# Changing a nanobody against a Shewanella DUF3261 protein

The target is a DUF3261 domain-containing protein from Shewanella.

Target sequence: MRSIVCLLLLGIISGCQSSHRWQQTCVPLAATANYCLAPLPWQQHVTPLPADIAQQVRFEHNGKAQELLLQLQFAPENEIMVGLAPLGQSLFTLSFDGNTLNSEHSVLLASNFRGDYLMAVQQLVYWPAAMVQQAIPEANIRDFRCQQGYCRELTLNGKMLASIHYEQTPGWQSPVAVELPDANLRLTIKPM

Starting nanobody, numbered sequentially rather than by an antibody scheme: QVQLQESGGGLVMTGGSLRLSCAVSGRTFGILAMAWFRQAPGKEREFVSGMLWILGKTYSADSVKDRFTISRDKTKNTVYLQMNSLKPEDTAVYYCAASKPGDIDFIYNPSDYNYWGQGTQVTVSS

Folding the sequences together gives this model.
């Protein structure tokens, strides 16, 4: 009985330890594909810790254009993104530890604000391709040199999910243009 | 926990200049903004000048915007207030303050700041 019980317990433990999957927030990029937030690359030792940075973001959704200032701070265990109106009002704060996203926003911001979607866009732009591929396994990611700069494309069954153009070498210092056709969303990101 | 320590106050003649310093110690991760406030005897604490910590955008009260300049030295983790063309009405205790993300709607409101220094006296004589 002790030997059978030990075998069953060891078998159950070994059988229950399958491949570990990230537990994270997911956002739809297509009807049949979700992007699930990846960990922080510097926690995975894939990239160095980024320097803190400010960005100007202009985005267009359903024909409406808005401007946003971002203040980004990075630590080994966490990232904080603060969104501000051009006059300096704080609109939202996102905190992401590589697993859990916490989002707070001002009553001045529309009730349909999606902090999870914004974090996903940041990862599509700045995370290494291998991490992005793991975050949306159904899609195909391709990084390539385009005519003026560098490009990243995310496709599923020939359909464009995301198109990203880097004016310079991909990274936090490059101006970036992003298009998400299914969301009818376009962004330009300008480092400040 | 962020700690703030002001220095550089003192007595100065009308038309003179002073440079206040605010040494920032502890962990600055999460700081949204830094600002200088002042309080004269019998008056409420008022905004002087402020800056967004990473973005670097600066703001100044109308009464000082042409005379005072806020700046930062990241390598020394220090915030400065350069005060030029000082007037007797600039006499006050000057405070350095820091805010974290969350509830700040305006950089100008003292109640939106979480950390405060002990203050430094500036006295402008005629």
């Amino acid at each position: 009985m002790r030997s059978i019980v030990c075998l069953l317990l060891l078998g159950i433990i070994s059988g229950c330890q399958s491949s570990h999957r990230w537990q994270q927030t997911c956002v739809p990029l297509a009807a049949t594909a979700n992007y699930c937030l990846a960990p922080l690359p510097w926690q995975q030792h894939v990239t160095p810790l980024p320097a803190d940075i400010a960005q100007q973001v202009r985005f267009e959704h359903n024909g409406k254009a808005q401007e946003l200032l971002l203040q980004l701070q990075f630590a080994p265990e966490n990232e904080i993104m603060v969104g501000l109106a051009p006059l300096g009002q704080s609109l939202f704060t996102l905190s992401f530890d590589g697993n859990t996203l916490n989002s707070e926003h001002s009553v001045l911001l529309a009730s349909n604000f999606r902090g999870d979607y914004l974090m996903a866009v940041q990862q599509l732009v700045y995370w290494p391709a291998a991490m992005v591929q793991q975050a949306i396994p159904e899609a195909n990611i391709r990084d390539f040199r385009c005519q003026q700069g560098y490009c990243r494309e995310l496709t599923l069954n020939g359909k464009m999910l995301a198109s990203i153009h880097y004016e310079q070498t991909p990274g936090w210092q490059s101006p970036v243009a992003v298009e998400l056709p299914d969301a009818n969303l376009r962004l330009t990101i300008k480092p400040m | 926990q962020v700690q703030l320590q002001e220095s550089g106050g003192g007595l100065v003649m009308t038309g003179g200049s002073l440079r206040l310093s605010c040494a920032v110690s502890g962990r600055t991760f999460g700081i949204l903004a830094m600002a200088w406030f002042r309080q004269a005897p019998g008056k409420e604490r008022e905004f002087v000048s402020g800056m967004l910590w990473i973005l670097g955008k600066t703001y100044s009260a109308d009464s000082v915007k042409d005379r005072f300049t806020i700046s930062r030295d990241k390598t020394k983790n220090t915030v400065y207030l350069q005060m030029n063309s000082l007037k007797p009405e600039d006499t006050a205790v000057y405070y350095c303050a820091a805010s974290k993300p969350g509830d700040i709607d305006f950089i100008y409101n003292p109640s939106d700041y979480n950390y405060w220094g002990q203050g430094t006296q500036v006295t402008v004589s005629s």

All structures and outcomes here are predicted by computation, and none has been measured.

1. What does D103->N in the binder's CDR3 do? Predicted affinity stays about level. The aspartate has no stable partner and the asparagine only grazes target S90, so the charge seems to matter little. Binder W53 gains a backbone hydrogen bond to target Q71, but the starting design remains the running best.

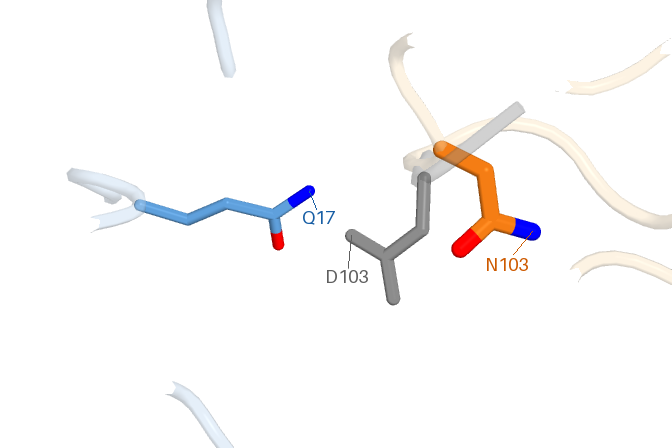
D103->N, with the old side chain in gray, the new one in orange and target Q17 in blue. In every panel, a dashed line is a polar contact in that particular model; the text counts only contacts that most of the models share.

2. How does G30->Y in CDR1 fare? The modelled interaction gets much weaker. Glycine makes a backbone hydrogen bond to target Q73, whereas tyrosine merely brushes Q73 and E77. Binder F29 picks up a backbone bond to Q73 but loses its packing against target F74, N78 and I80, suggesting that the added ring displaces its neighbour.

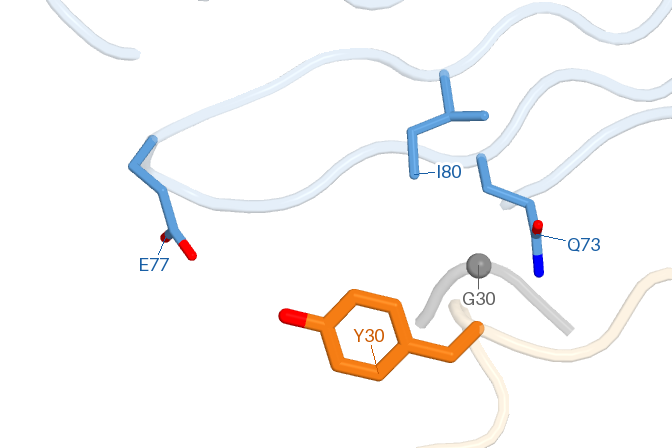
G30->Y beside target Q73, E77 and I80.

3. What follows from I54->V + D103->N, in CDR2 and CDR3? Predicted affinity rises, and this design becomes the running best. The smaller valine keeps isoleucine's packing against target D52, I53, A54, Q71 and Q73, along with the backbone hydrogen bond to Q71. N103 finds no lasting partner. The contacts do not explain the gain, though D103->N did little alone, which points toward the valine.

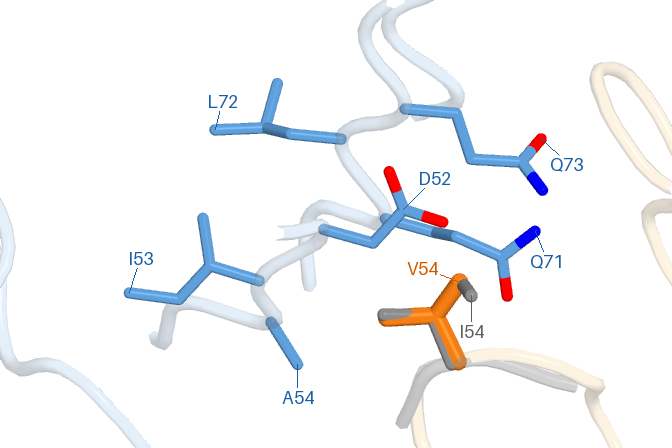
I54->V among target D52, I53, A54, Q71 and Q73.

4. Does G30->P + I31->L in CDR1 help or hurt? It hurts, with a steep fall in predicted affinity. Proline, which has no backbone NH, rests against target Q73 and I80 without glycine's hydrogen bond. L31 keeps a backbone bond to target Q73 but not Q71. Binder R27 loses its salt bridge to target E77, and binder F29 leaves target Q73 and F74. A distorted loop is plausible, but either change could be responsible.

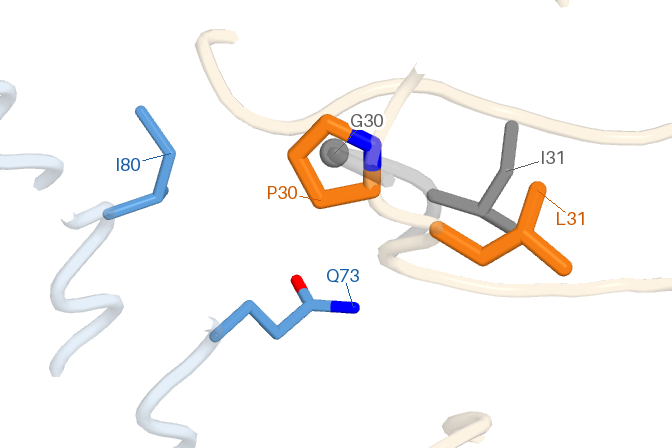
G30->P + I31->L with target Q73 and I80.

5. What happens with F29->Y + L55->F, in CDR1 and CDR2? The modelled interaction weakens. F29 lies against target Q73, F74, A75, N78, E79 and I80, while tyrosine retains only A75, perhaps because its hydroxyl fits poorly. F55 keeps leucine's contacts with target A54, L69 and M192, adding L70 and a backbone hydrogen bond to Q71. The lost packing casts suspicion on Y29, although the changes are not separated.

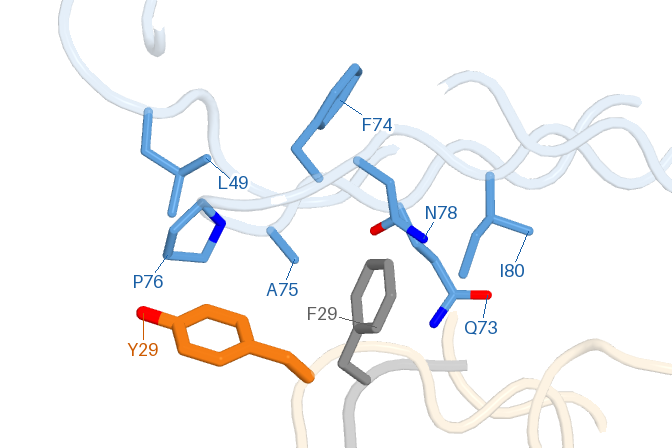
F29->Y with target Q73, F74, A75, N78 and I80.

6. What is the effect of L55->A in CDR2? The modelled interaction gets stronger, and the change joins the running best. Alanine gives up target A54 and M192, keeps L69 and gains a backbone hydrogen bond to Q71. Binder W53 also bonds to Q71, binder L32 reaches target L84, and a few other contacts shift or lapse. A small side chain may let the loop settle against the target strand.

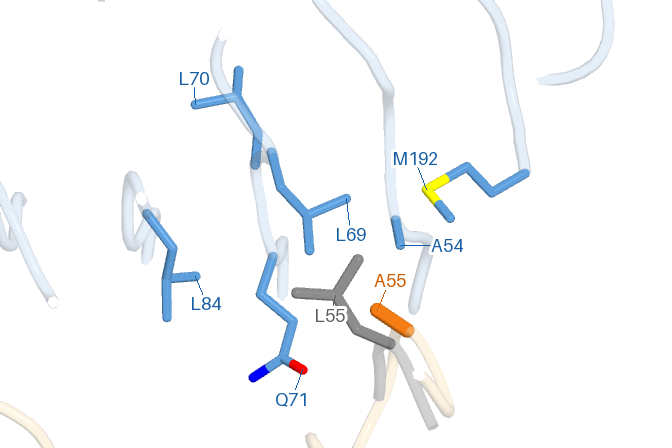
L55->A near target A54, L69, Q71 and M192.

7. Where does T28->F in CDR1 take predicted affinity? It falls. Threonine just skims target Q73, and phenylalanine finds no stable contact. Binder G102 gains a backbone hydrogen bond to target T93, but those from binder G30 and W53 to target Q73 and Q71 disappear. The ring seems to unsettle the interface without burying itself.

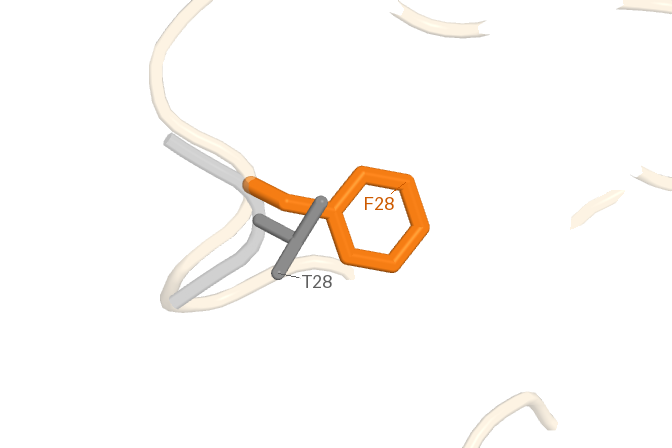
T28->F, with no target residue near enough to draw.

8. How does A55->Y + K57->I in CDR2 compare with the running best? Predicted affinity drops sharply. Tyrosine reaches target A54 and M192 as well as L69, but forfeits the backbone hydrogen bond to Q71, as does binder W53. Isoleucine loses lysine's bond to the backbone of target P86 and only grazes L69. Bulk at 55 may lift the loop off the strand, though this pair cannot establish that.

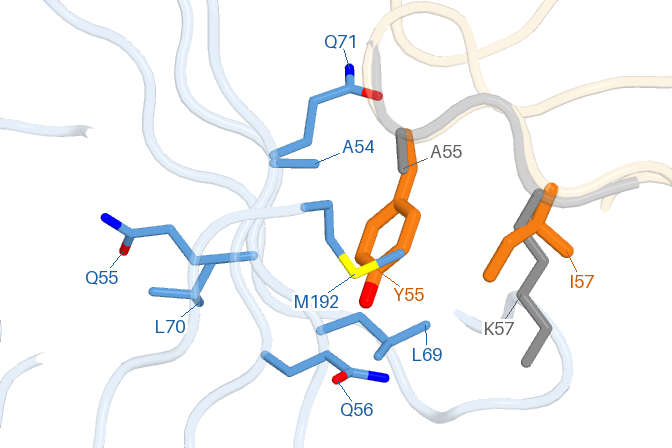
A55->Y + K57->I with target A54, L69, Q71 and M192.

9. What comes of P101->V in CDR3? The modelled interaction is essentially unchanged, so the running best stands. Valine packs against target V82 and T93, as proline does, and also reaches I80. That extra nonpolar contact brings no evident benefit.

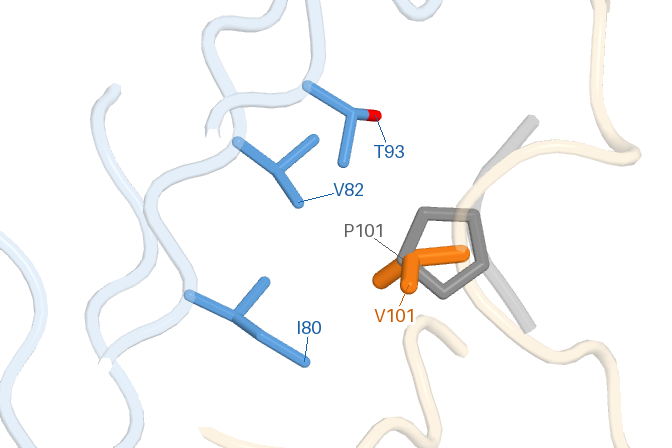
P101->V beside target I80, V82 and T93.

10. And what comes of P101->A? Predicted affinity rises, and alanine is carried forward. It touches target I80, V82 and T93 only lightly, but binder G102 gains a backbone hydrogen bond to T93, and binder A55 now packs against target Q71. Since valine removes the proline ring without a gain, small size is the likelier advantage, perhaps letting the adjacent backbone approach.

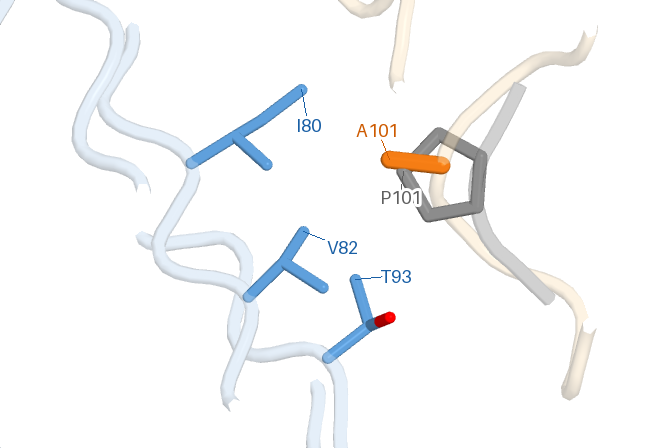
P101->A beside target I80, V82 and T93.

11. How does the interface respond to L52->R in CDR2? The modelled interaction becomes far weaker. Leucine sits against target L84, while the arginine design cannot be placed reliably, so its contacts are unknown. A long, charged side chain probably suits this nonpolar spot poorly.

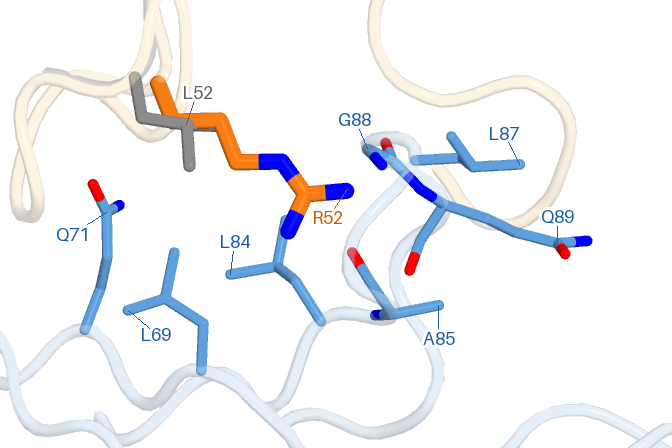
L52->R, laid onto the earlier design's pose, near target L69, Q71, L84 and Q89.

12. What does K57->I + D105->S, in CDR2 and CDR3, produce? It gives a stronger modelled interaction and a new running best. Isoleucine trades lysine's hydrogen bond to target P86 for nonpolar packing against L69 and M192. Serine keeps the backbone-to-backbone bond with target S90 and adds further backbone bonding there. Binder I104 gains packing against target S90 and L91, and binder F106 against target G88. Neither change earns sole credit, but the tolerance of I57 makes Y55 the likelier problem in design 8.

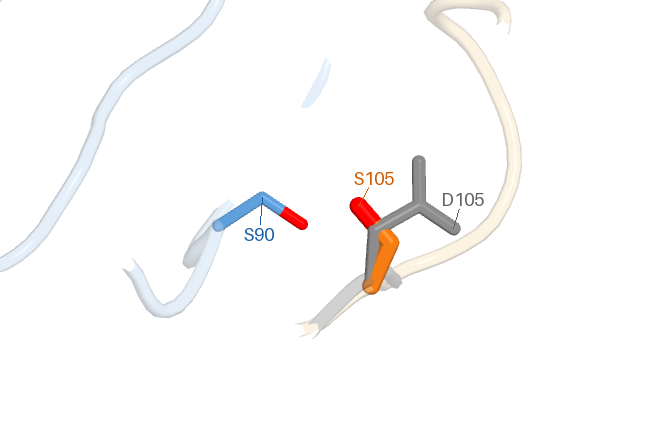
D105->S with target S90.

13. Which way does G30->M + Y59->L, in CDR1 and CDR2, move predicted affinity? It falls a long way. Methionine meets target I80 but lacks glycine's backbone bond to Q73. Leucine keeps neither tyrosine's hydrogen bond to the backbone of target P86 nor its packing against L87 and G88. Binder A55 and I57 also leave target L69. Both changes remove contacts, so the blame cannot be apportioned.

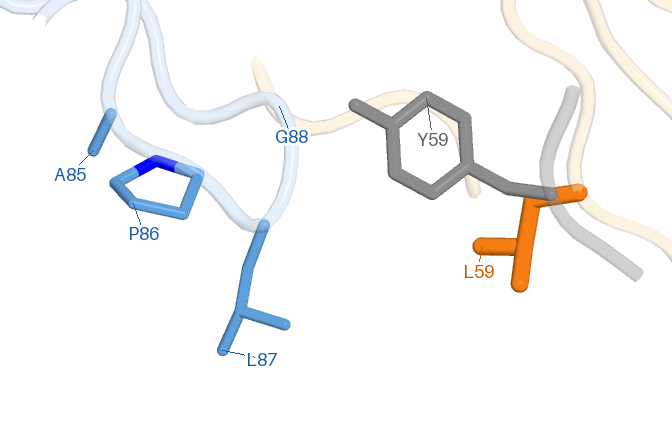
Y59->L alongside target A85, P86, L87 and G88.

14. What results from G102->L in CDR3? Predicted affinity hardly moves, and the change is not kept. Leucine preserves the backbone hydrogen bond to target T93 and adds packing against I80, while binder R27 forms a salt bridge with target E77. However, binder I104 leaves target S90 and L91, and binder W53 loses its bond to target Q71. Gains and losses may cancel.

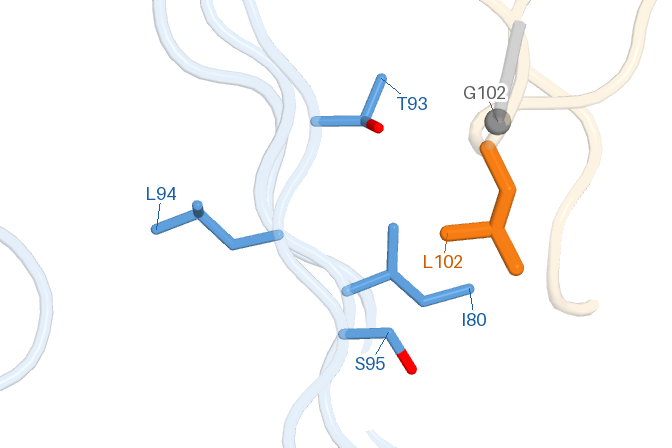
G102->L near target I80, T93, L94 and S95.

15. How does Y108->I in CDR3 turn out? The modelled interaction holds about steady, leaving the running best in place. Tyrosine makes only glancing contact with target L87 and isoleucine has no persistent partner, so this position appears peripheral.

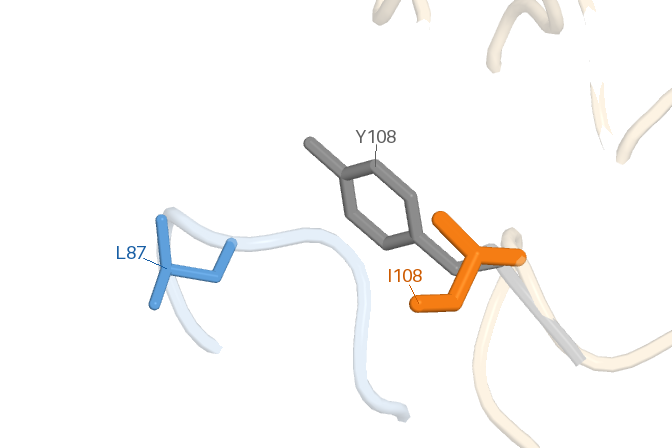
Y108->I with target L87.

16. What does F29->I in CDR1 do to predicted affinity? It lowers it. Isoleucine holds on to target A75 and I80 but loses Q73, F74 and N78. A salt bridge from binder R27 to target E77 and a backbone bond from binder T28 to target Q73 do not compensate. The flat phenyl ring apparently covers this patch better than a branched side chain.

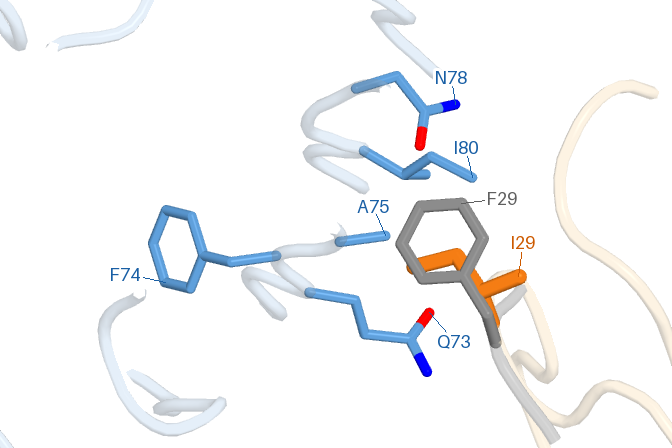
F29->I among target Q73, F74, A75, N78 and I80.

The best overall is design 12, which carries I54->V + L55->A + K57->I + P101->A + D103->N + D105->S. Its predicted affinity is far above that of the start, and its interface is modelled with confidence.

Final sequence: QVQLQESGGGLVMTGGSLRLSCAVSGRTFGILAMAWFRQAPGKEREFVSGMLWVAGITYSADSVKDRFTISRDKTKNTVYLQMNSLKPEDTAVYYCAASKAGNISFIYNPSDYNYWGQGTQVTVSS

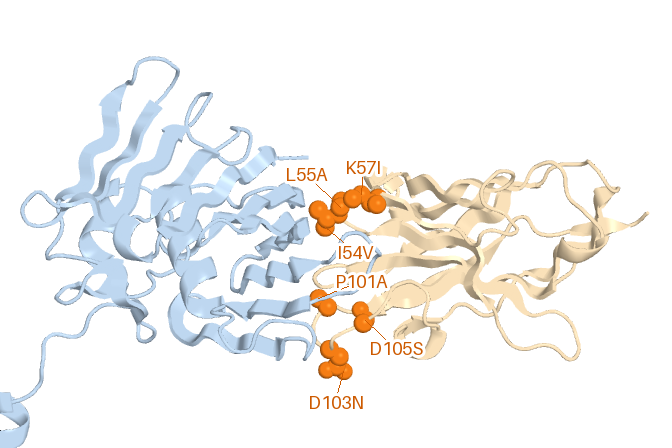
The final complex, with the target pale blue, the binder pale orange and side chains that differ from the start as orange spheres.

Against this target, the predictions favor a binder that makes backbone hydrogen bonds with the strand residues Q71, Q73 and T93 and the loop residues G88 and S90, with closely fitting nonpolar side chains around them. In CDR1, they favor phenylalanine at 29 and glycine at 30. Every design replacing G30 is predicted to be much weaker, although only tyrosine is tried alone. Binder I31 and L32 continue the bonding along the strand, and L32 covers target V82 and L84.

In CDR2, the preferred pattern is leucine at 52 against target L84, with a compact valine at 54 and a small alanine at 55 beside target Q71. Isoleucine at 57 meets target L69 and M192, and tyrosine at 59 meets the target loop from P86 to G88. The evidence for 54, 57 and 59 comes only from paired changes.

In CDR3, the predictions favor alanine at 101, next to the bond between binder G102 and target T93. Binder I104, S105, F106 and I107 follow the target from G88 to L91, though serine's own contribution is not isolated. Positions 102, 103 and 108 tolerate the changes tried.

The predictions argue against arginine at 52, bulky side chains at 28, 30 or 55, and replacing the ring at 29 or, less certainly, at 59. Extra side-chain contact is not enough in itself: at 55 and 101, the favored residue is a smaller one that comes with new backbone hydrogen bonding.